The target is holo-[acyl-carrier-protein] synthase from Bacillota: MIVGIGCDIIEIERIARAIKRESFIRRVFTAEEAAYCQRRGQQAAASFAARFAAKEAVLKALGTGLREGSLQEIAVDNDGLGKPLVQLSGHFAMLAKQLGVKNIQISLSHSRELATAYVIMEDDK

The starting binder is a 121-residue nanobody: DVQLVESGGGLVQAGGSLRLSCAASGFTVSKYLMYWGRQAPGKGREWVSGILEGTNDKAYASSVKGRFTISRDNAKNTLYLQMNNLKPEDTALYYCARIDIKRPYDVLSYWGQGTQVTVSS

Structure prediction before any mutation:
């Protein structure tokens, strides 16, 4: 059964400006996420923006704001086929477990100007 | 009234150990998701460890895993954090929290005042 849903849209240019500061990257993204996004070359900003939107979508699906924990605890990874996956740790992993979340599905997309993410969280019942 | 009172902090040498306590009143600790967090001077709050309601799973921040252990004593309505092999970077104000996630549209945290831990070289 679905226990949470979230989506977010963000302007890629806002993220493009923010990622010029290393401290922003270190605060928001894991080293693995940053390396992945930076390897995208001209699409690096769009890749960062999609992951930022994913983190916001996860917060909405959990029904919480960023009061505790870090956005690094909501990581976007890829499986062996390149499909994006959400991995939770720390505070957000504990919230998800308390809510009975067993599966997290995510979809990322972007245009030239906007990045979006959709997140569905499911239990096993 | 919900109250959380931390104790057991102090000054300790690197490599030493401390046990923090969080005495709770106004609610039953085993019925809530409970956290330990910390805040070093000039830095944001950092999640340290959590324990699920009931007798459930525990989790730790990577910076403390293998060194810190969260537990609770339901008879005493008290949450504990055993801290071993302390490092100077563990210096912070440590606080416990109750996380209210069962109320629609309102995920509230209740925080104690905290107990200071200072680790010297």
């Amino acid at each position: 059964m679905i226990v949470g849903i979230g989506c977010d849209i963000i302007e890629i240019e806002r993220i493009a400006r923010a990622i010029k500061r290393e401290s922003f990257i270190r605060r928001v993204f894991t080293a693995e996420e940053a390396a992945y996004c930076q390897r995208r070359g001209q699409q690096a900003a769009a890749s960062f923006a999609a992951r930022f939107a994913a983190k916001e979508a996860v917060l909405k699906a959990l029904g919480t704001g960023l009061r505790e924990g870090s956005l690094q605890e909501i990581a976007v990874d890829n499986d062996g086929l390149g499909k994006p996956l959400v991995q939770l740790s720390g505070h957000f992993a504990m919230l998800a477990k308390q809510l009975g979340v067993k599966n997290i599905q995510i979809s990322l997309s972007h245009s030239r100007e906007l990045a979006t993410a959709y997140v569905i969280m499911e239990d096993d019942k | 009234d919900v109250q959380l009172v931390e104790s057991g902090g102090g000054l300790v040498q690197a490599g030493g150990s401390l046990r923090l306590s969080c005495a709770a009143s106004g609610f039953t600790v085993s019925k809530y998701l409970m956290y330990w967090g910390r805040q070093a001077p000039g830095k944001g709050r950092e999640w340290v460890s959590g324990i699920l309601e009931g007798t459930n799973d525990k989790a730790y921040a990577s910076s403390v895993k293998g060194r810190f252990t969260i537990s609770r004593d339901n008879a005493k309505n008290t949450l504990y954090l055993q801290m071993n092999n302390l490092k100077p970077e563990d210096t912070a104000l440590y606080y416990c929290a109750r996380i209210d996630i069962k109320r629609p549209y309102d995920v509230l945290s209740y925080w104690g005042q905290g107990t200071q831990v200072t680790v010297s070289s």

The nanobody sits against a helical stretch of the target, where hydrophobic M94, L95 and L99 lie among polar H91, K97 and Q98, and it also reaches a target loop at E68. Numbering is sequential along each chain, with no antibody scheme applied. All structures and binding effects here are computed, not measured.

Each round edits the template, meaning the best nanobody so far.

## Round 1: An isomer in CDR3

Binder I101 rests against target L95, Q98 and L99. With I101->L, does predicted binding drop? No, it holds steady, and the template stays.

Leucine keeps target Q98 and L99 but loses L95, suggesting that this position can spare that contact.

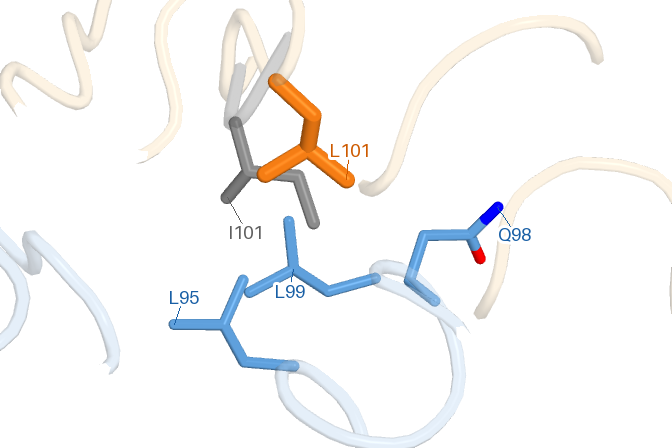
I101->L beside target L95, Q98 and L99, with the old side chain gray, the new one orange and target residues blue. Dashes in these pictures mark polar contacts in a single prediction; only those that persist from model to model count as bonds in the text.

## Round 2: Positions 53 and 99

In CDR2, E53 hydrogen-bonds to target Q98, while CDR3's I99 grazes target L95. Is the E53->K + I99->T variant predicted to bind more tightly than the template? Yes, more tightly, and both edits carry forward.

K53 bonds to target Q98 through its backbone, T99 brushes target H91 and L95, and binder V107 now meets that same L95. Shedding a negative charge near target K97 may help, but neither edit is tested alone.

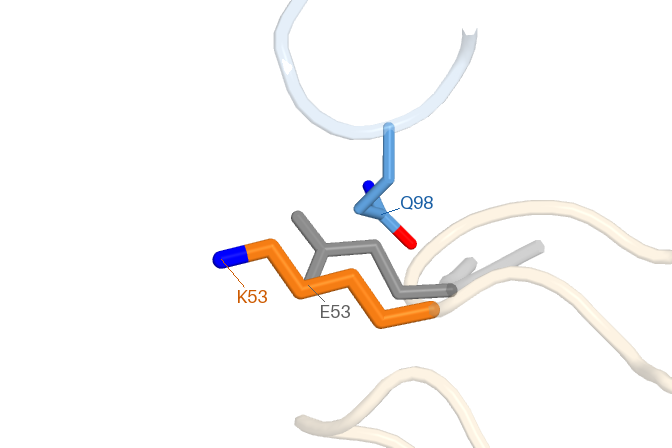
E53->K beside target Q98.

## Round 3: Histidine and proline

K53 holds target Q98, and CDR3's D106 skims target G63. Would K53->H + D106->P make modelled binding weaker or stronger? Probably neither; it is roughly equal, so the template stands.

Histidine keeps the backbone bond and adds further hydrogen bonding to target Q98, with no evident payoff.

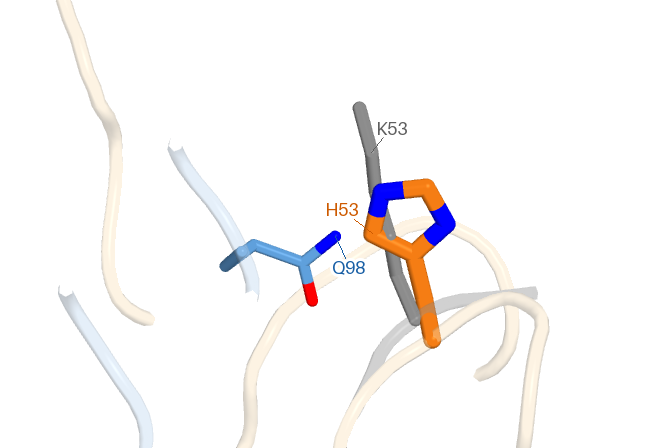
K53->H beside target Q98.

## Round 4: A pair in CDR2

Binder L52 lies against target M94, K97 and Q98, and D57 forms a salt bridge with that lysine. Does L52->I + D57->S raise, lower or preserve predicted binding? It lowers it sharply, and both edits are dropped.

The variant has no reliably modelled position on the target. Isoleucine's branching near the backbone or the loss of aspartate's charge could be responsible.

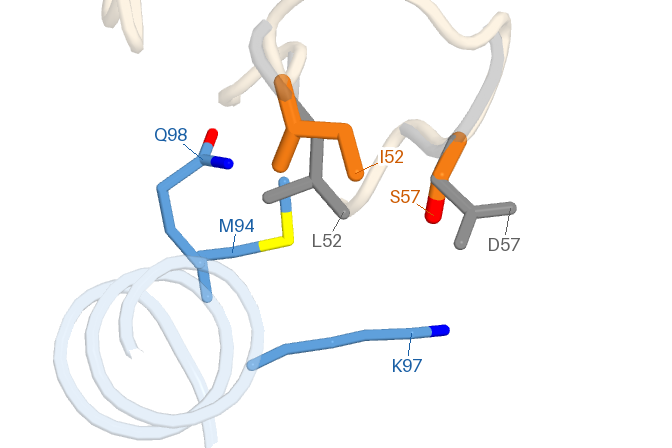
L52->I + D57->S laid onto the earlier pose, with target M94, K97 and Q98.

## Round 5: A pair in CDR1

Binder L33 touches target M94, L95 and Q98, while Y35 leans on target H91 and hydrogen-bonds to E68. Does L33->E + Y35->L bring stronger binding? No, predicted binding weakens greatly, and the template stays.

No trustworthy pose emerges. A charge facing a hydrophobic patch is plausibly costly, and leucine cannot supply tyrosine's hydrogen bond.

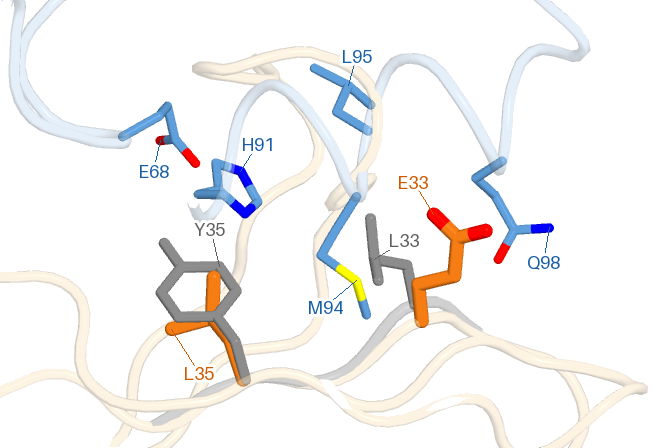
L33->E + Y35->L laid onto the earlier pose, with target E68, H91, M94, L95 and Q98.

## Round 6: CDR1 with CDR3

Binder L33 covers target M94, L95 and Q98, R103 has no steady partner, D106 grazes target G63, and S109 hydrogen-bonds to target E68. Suppose L33->E + R103->E + D106->P + S109->T goes in: what happens to binding? It is expected to weaken badly, so nothing is kept.

Again the placement is uncertain. L33->E, shared with the previous round, is the natural suspect, though it is never isolated.

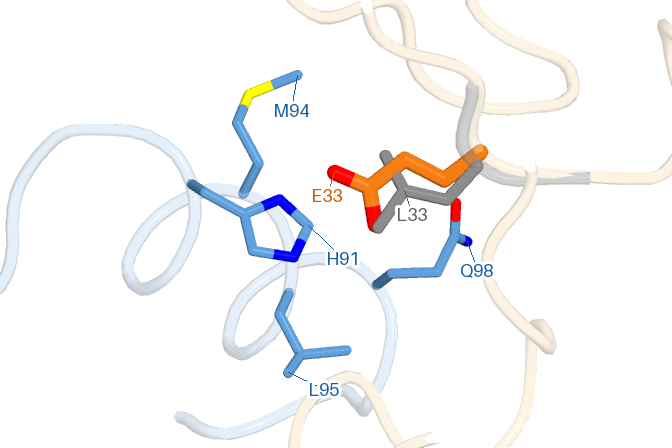
L33->E laid onto the earlier pose, with target H91, M94, L95 and Q98.

## Round 7: Arginine at 105

CDR3's Y105 only brushes target I5, K60 and G63. With Y105->R, does predicted binding drop? No, it climbs, and this becomes the template.

Arginine hydrogen-bonds to the backbone of target V3 and A61 and rests against G63 and L99. Its long, donor-rich side chain probably suits the backbone carbonyls there.

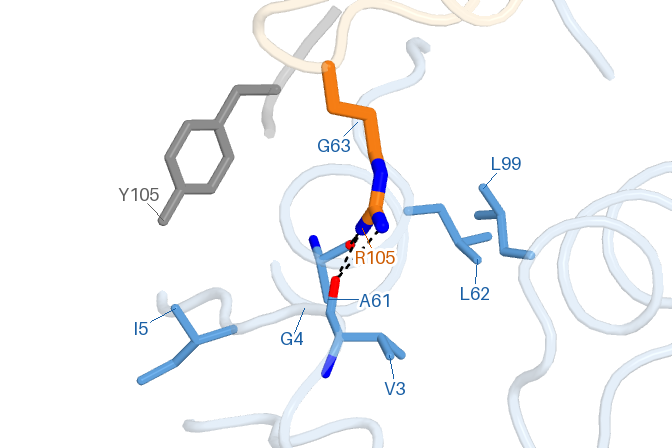
Y105->R among target V3, I5, A61, G63 and L99.

## Round 8: Polar side chains

Binder L33 touches target M94 and L95. V107 pairs backbones with target G63 and touches T64 and L95, while L108 grazes target E68 and S109 hydrogen-bonds to it. Is L33->S + V107->N + L108->N + S109->H predicted to bind more tightly? No, far less tightly, and it is set aside.

The nanobody shifts, with S33 bonding to target Q98 and N107 to target R67. These bonds apparently cannot replace the lost hydrophobic packing and backbone pairing.

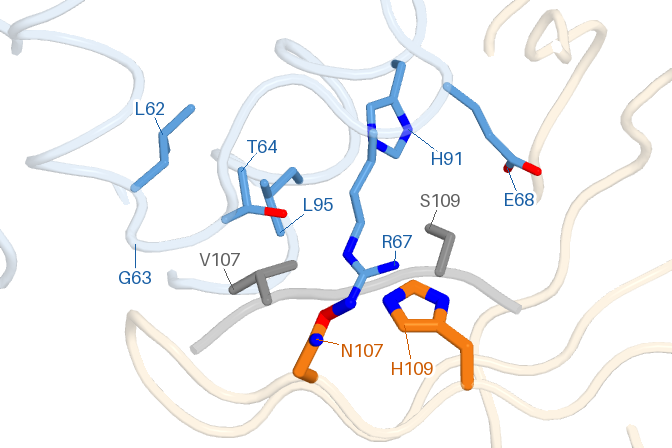
V107->N + S109->H near target G63, T64, R67, E68 and L95.

## Round 9: Changes of size

Binder A59 touches target M94, I101 meets target L95, Q98 and L99, K102 has no steady contact, and S109 bonds to target E68. Would A59->L + I101->V + K102->S + S109->Y make modelled binding weaker or stronger? Stronger, most likely, and all four join the template.

Y109 hydrogen-bonds to target T64 and H91 and lies against R67, E68 and H91. L59 extends to target K97, and framework R45 gains a salt bridge with target E68. The two larger side chains may fill the interface better, but the credit belongs to the group.

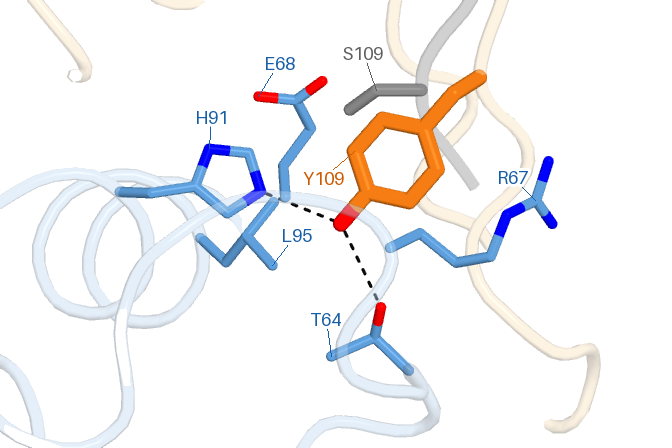
S109->Y among target T64, R67, E68, H91 and L95.

## Round 10: CDR2 with CDR3

Binder L52 touches target K97 and Q98, and D57 now lacks a steady partner. T99 and D106 graze target L95 and G63, respectively. Does L52->Y + D57->E + T99->V + D106->G raise, lower or preserve predicted binding? It lowers it greatly, leaving the template unchanged.

E57 gains a salt bridge with target K97, but Y52 trades target Q98 for M94, and binder K53 loses its backbone bond. Letting go of Q98 may outweigh the gains.

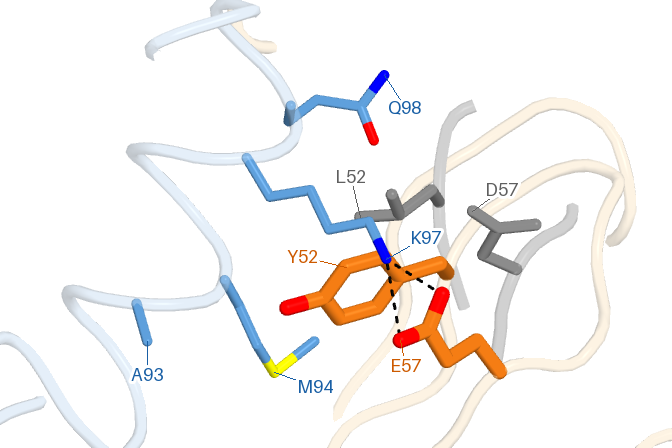
L52->Y + D57->E beside target M94, K97 and Q98.

## Round 11: Threonine at 108

CDR3's L108 makes no steady target contact. Does L108->T bring stronger binding? No, predicted binding weakens, so leucine stays.

Threonine also has no steady partner, yet binder V107 loses its backbone bond to target G63, and packing against target V3 and E68 thins. Leucine may support the loop's shape.

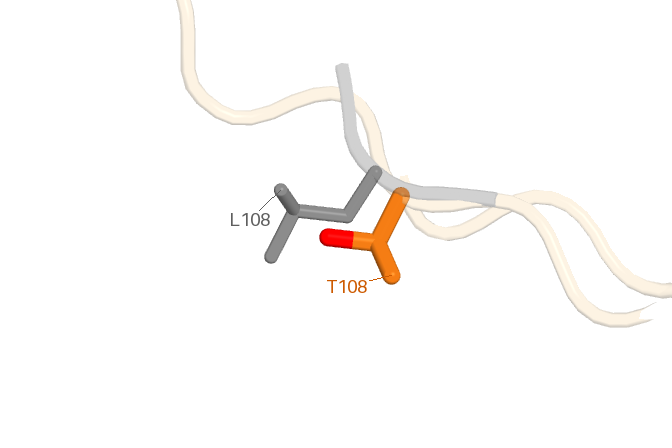
L108->T, with no target residue close enough to draw.

## Round 12: Positions 57 and 107

Binder D57 has no steady partner, while V107 meets target G63, T64 and L95. Suppose D57->E + V107->T is introduced: what happens to modelled binding? Probably little change at all, and the template stands.

E57 forms a salt bridge with target K97. T107 keeps the backbone pairing and adds a bond to target G63, but loses L95. The new polar contacts bring no clear net benefit.

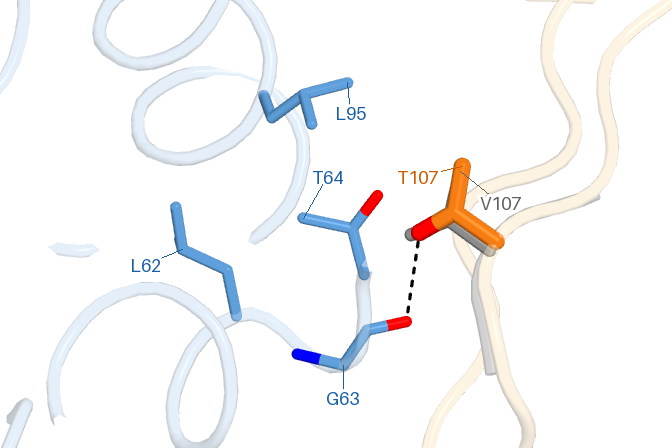
V107->T beside target L62, G63, T64 and L95.

## Round 13: Across the CDRs

Binder K31 has no steady contact, L59 touches target M94 and K97, and T99 and D106 skim target L95 and G63. With K31->D + L59->A + T99->V + D106->G, does predicted binding drop? Yes, steeply, and the edits are discarded.

A59 falls short of target K97, while binder L33 and Y109 lose packing against target M94 and H91, respectively. T99->V + D106->G also appears in round 10, so a more flexible CDR3 could contribute.

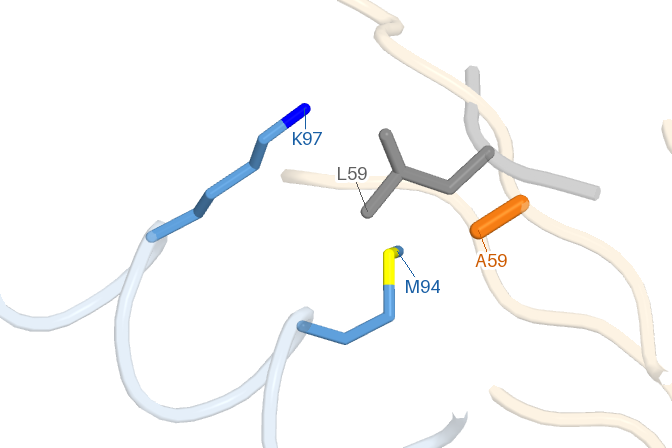
L59->A beside target M94 and K97.

## Round 14: Adding aromatics

Binder G50 grazes target M94, V101 touches target Q98 and L99, R103 meets target V3 and L99, and V107 sits against target G63, T64 and L95. Is G50->Y + V101->I + R103->W + V107->Y predicted to bind more tightly? No, much less tightly, and the template stays.

No dependable pose is found. Three new aromatic side chains may crowd the interface, whereas isoleucine at 101 is accommodated in earlier templates.

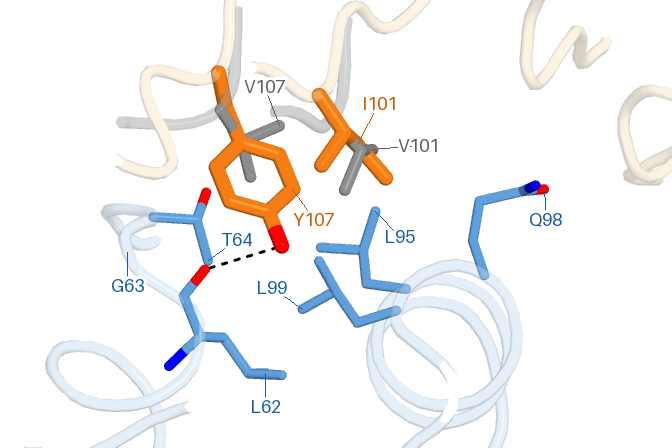
V107->Y + V101->I with target G63, T64, L95, Q98 and L99.

## Round 15: Threonine at 107

Binder V107 pairs backbones with target G63 and touches T64 and L95. Would V107->T alone make predicted binding weaker or stronger? Probably neither; the two are about level, and valine stays.

As in round 12, threonine adds a bond to target G63 and gives up L95. Its valine-like shape probably lets the backbone pairing survive.

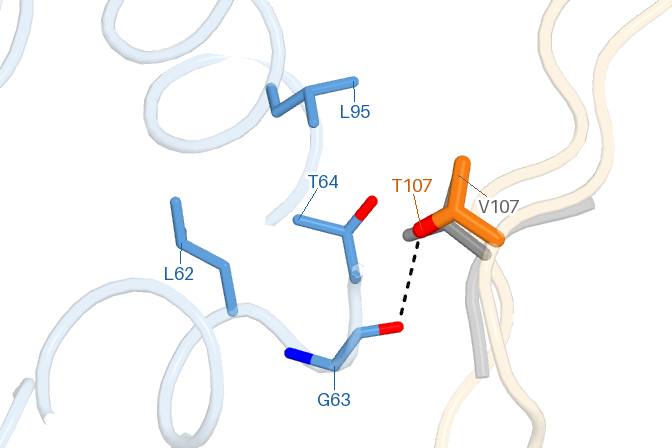
V107->T near target L62, G63, T64 and L95.

## Round 16: Along CDR3

Binder T99 and D106 brush target L95 and G63, R103 touches target V3 and L99, and V107 holds target G63, T64 and L95. Does T99->Y + R103->W + D106->L + V107->T raise, lower or preserve computed binding? It lowers it heavily, and none is kept.

Y99 and L106 both reach target T64, but T107 loses steady contact and binder Y109 loses its bond to T64. Since V107->T alone is neutral, the bulkier newcomers probably displace the loop.

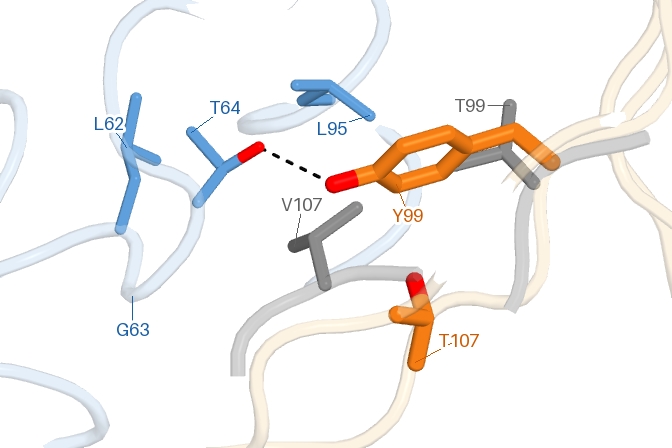
V107->T + T99->Y beside target L62, G63, T64 and L95.

## Round 17: Positions 53 and 109

Binder K53's backbone bonds to target Q98, and Y109 spans target T64, R67, E68 and H91. Does K53->M + Y109->D bring stronger binding? No, predicted binding weakens severely, and the template holds.

M53 keeps the backbone bond, which points suspicion at D109. Aspartate forms a salt bridge with target R67, but gives up tyrosine's contacts and sits near the like charge of target E68.

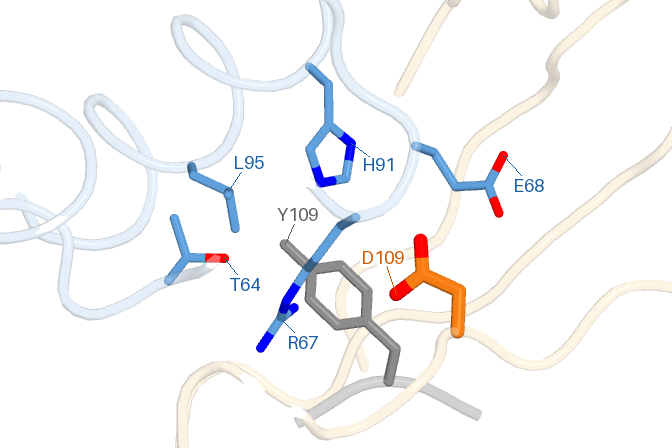
Y109->D among target T64, R67, E68, H91 and L95.

## Round 18: Tyrosine at 52

Binder L52 rests on target K97 and Q98. Suppose L52->Y is made alone: what happens to binding? It is predicted to weaken greatly, so leucine stays.

Tyrosine meets target M94 and K97, while binder K53 loses its backbone bond to target Q98 and L59 loses target K97. The ring seems to unsettle its neighbors, which could be enough to explain round 10.

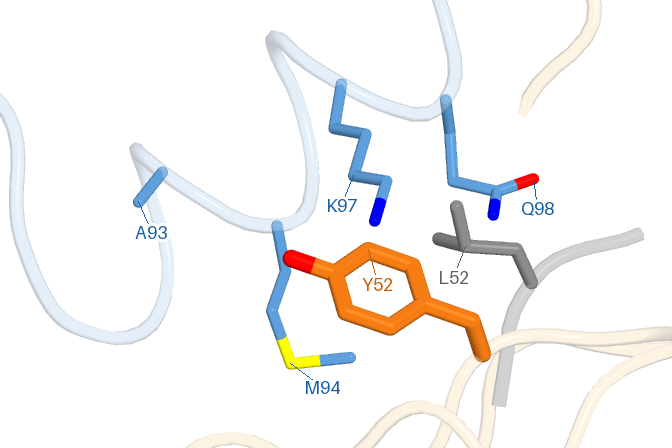
L52->Y beside target A93, M94, K97 and Q98.

## What this target wants

The best design is the round 9 template, predicted to bind far better than the start. It carries E53->K + A59->L + I99->T + I101->V + K102->S + Y105->R + S109->Y.

Its sequence is: DVQLVESGGGLVQAGGSLRLSCAASGFTVSKYLMYWGRQAPGKGREWVSGILKGTNDKLYASSVKGRFTISRDNAKNTLYLQMNNLKPEDTALYYCARTDVSRPRDVLYYWGQGTQVTVSS

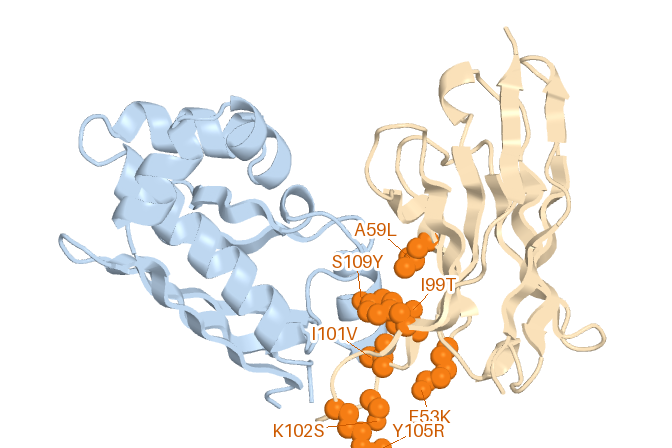
The final complex, with the target pale blue, the binder pale orange and side chains that differ from the start as orange spheres.

Against the target's helical face from M94 to L99, the predictions favor medium-sized hydrophobic side chains: leucine at binder 33, 52 and 59, and an aliphatic residue at 101. Binder 53 bonds to target Q98 through its backbone and accepts lysine or histidine.

At the target loop from G63 to E68, they favor compact valine or threonine at binder 107, a supporting leucine at 108, and tyrosine at 109 bridging to target H91. Binder Y35, R45, Y95 and W111 surround target E68, and binder W47 covers target G90, H91 and M94. Arginine is favored over tyrosine at binder 105, although its round 7 contacts are not among the final design's main ones.

The predictions disfavor tyrosine at binder 52 and threonine at 108, each tested alone. With less certainty, because the edits come in groups, they also advise against polar residues at 33, an acid at 109 and extra bulk in CDR3 around 99, 103, 106 and 107. A new hydrogen bond or salt bridge is not in itself a predicted gain, especially when existing packing or backbone bonds give way.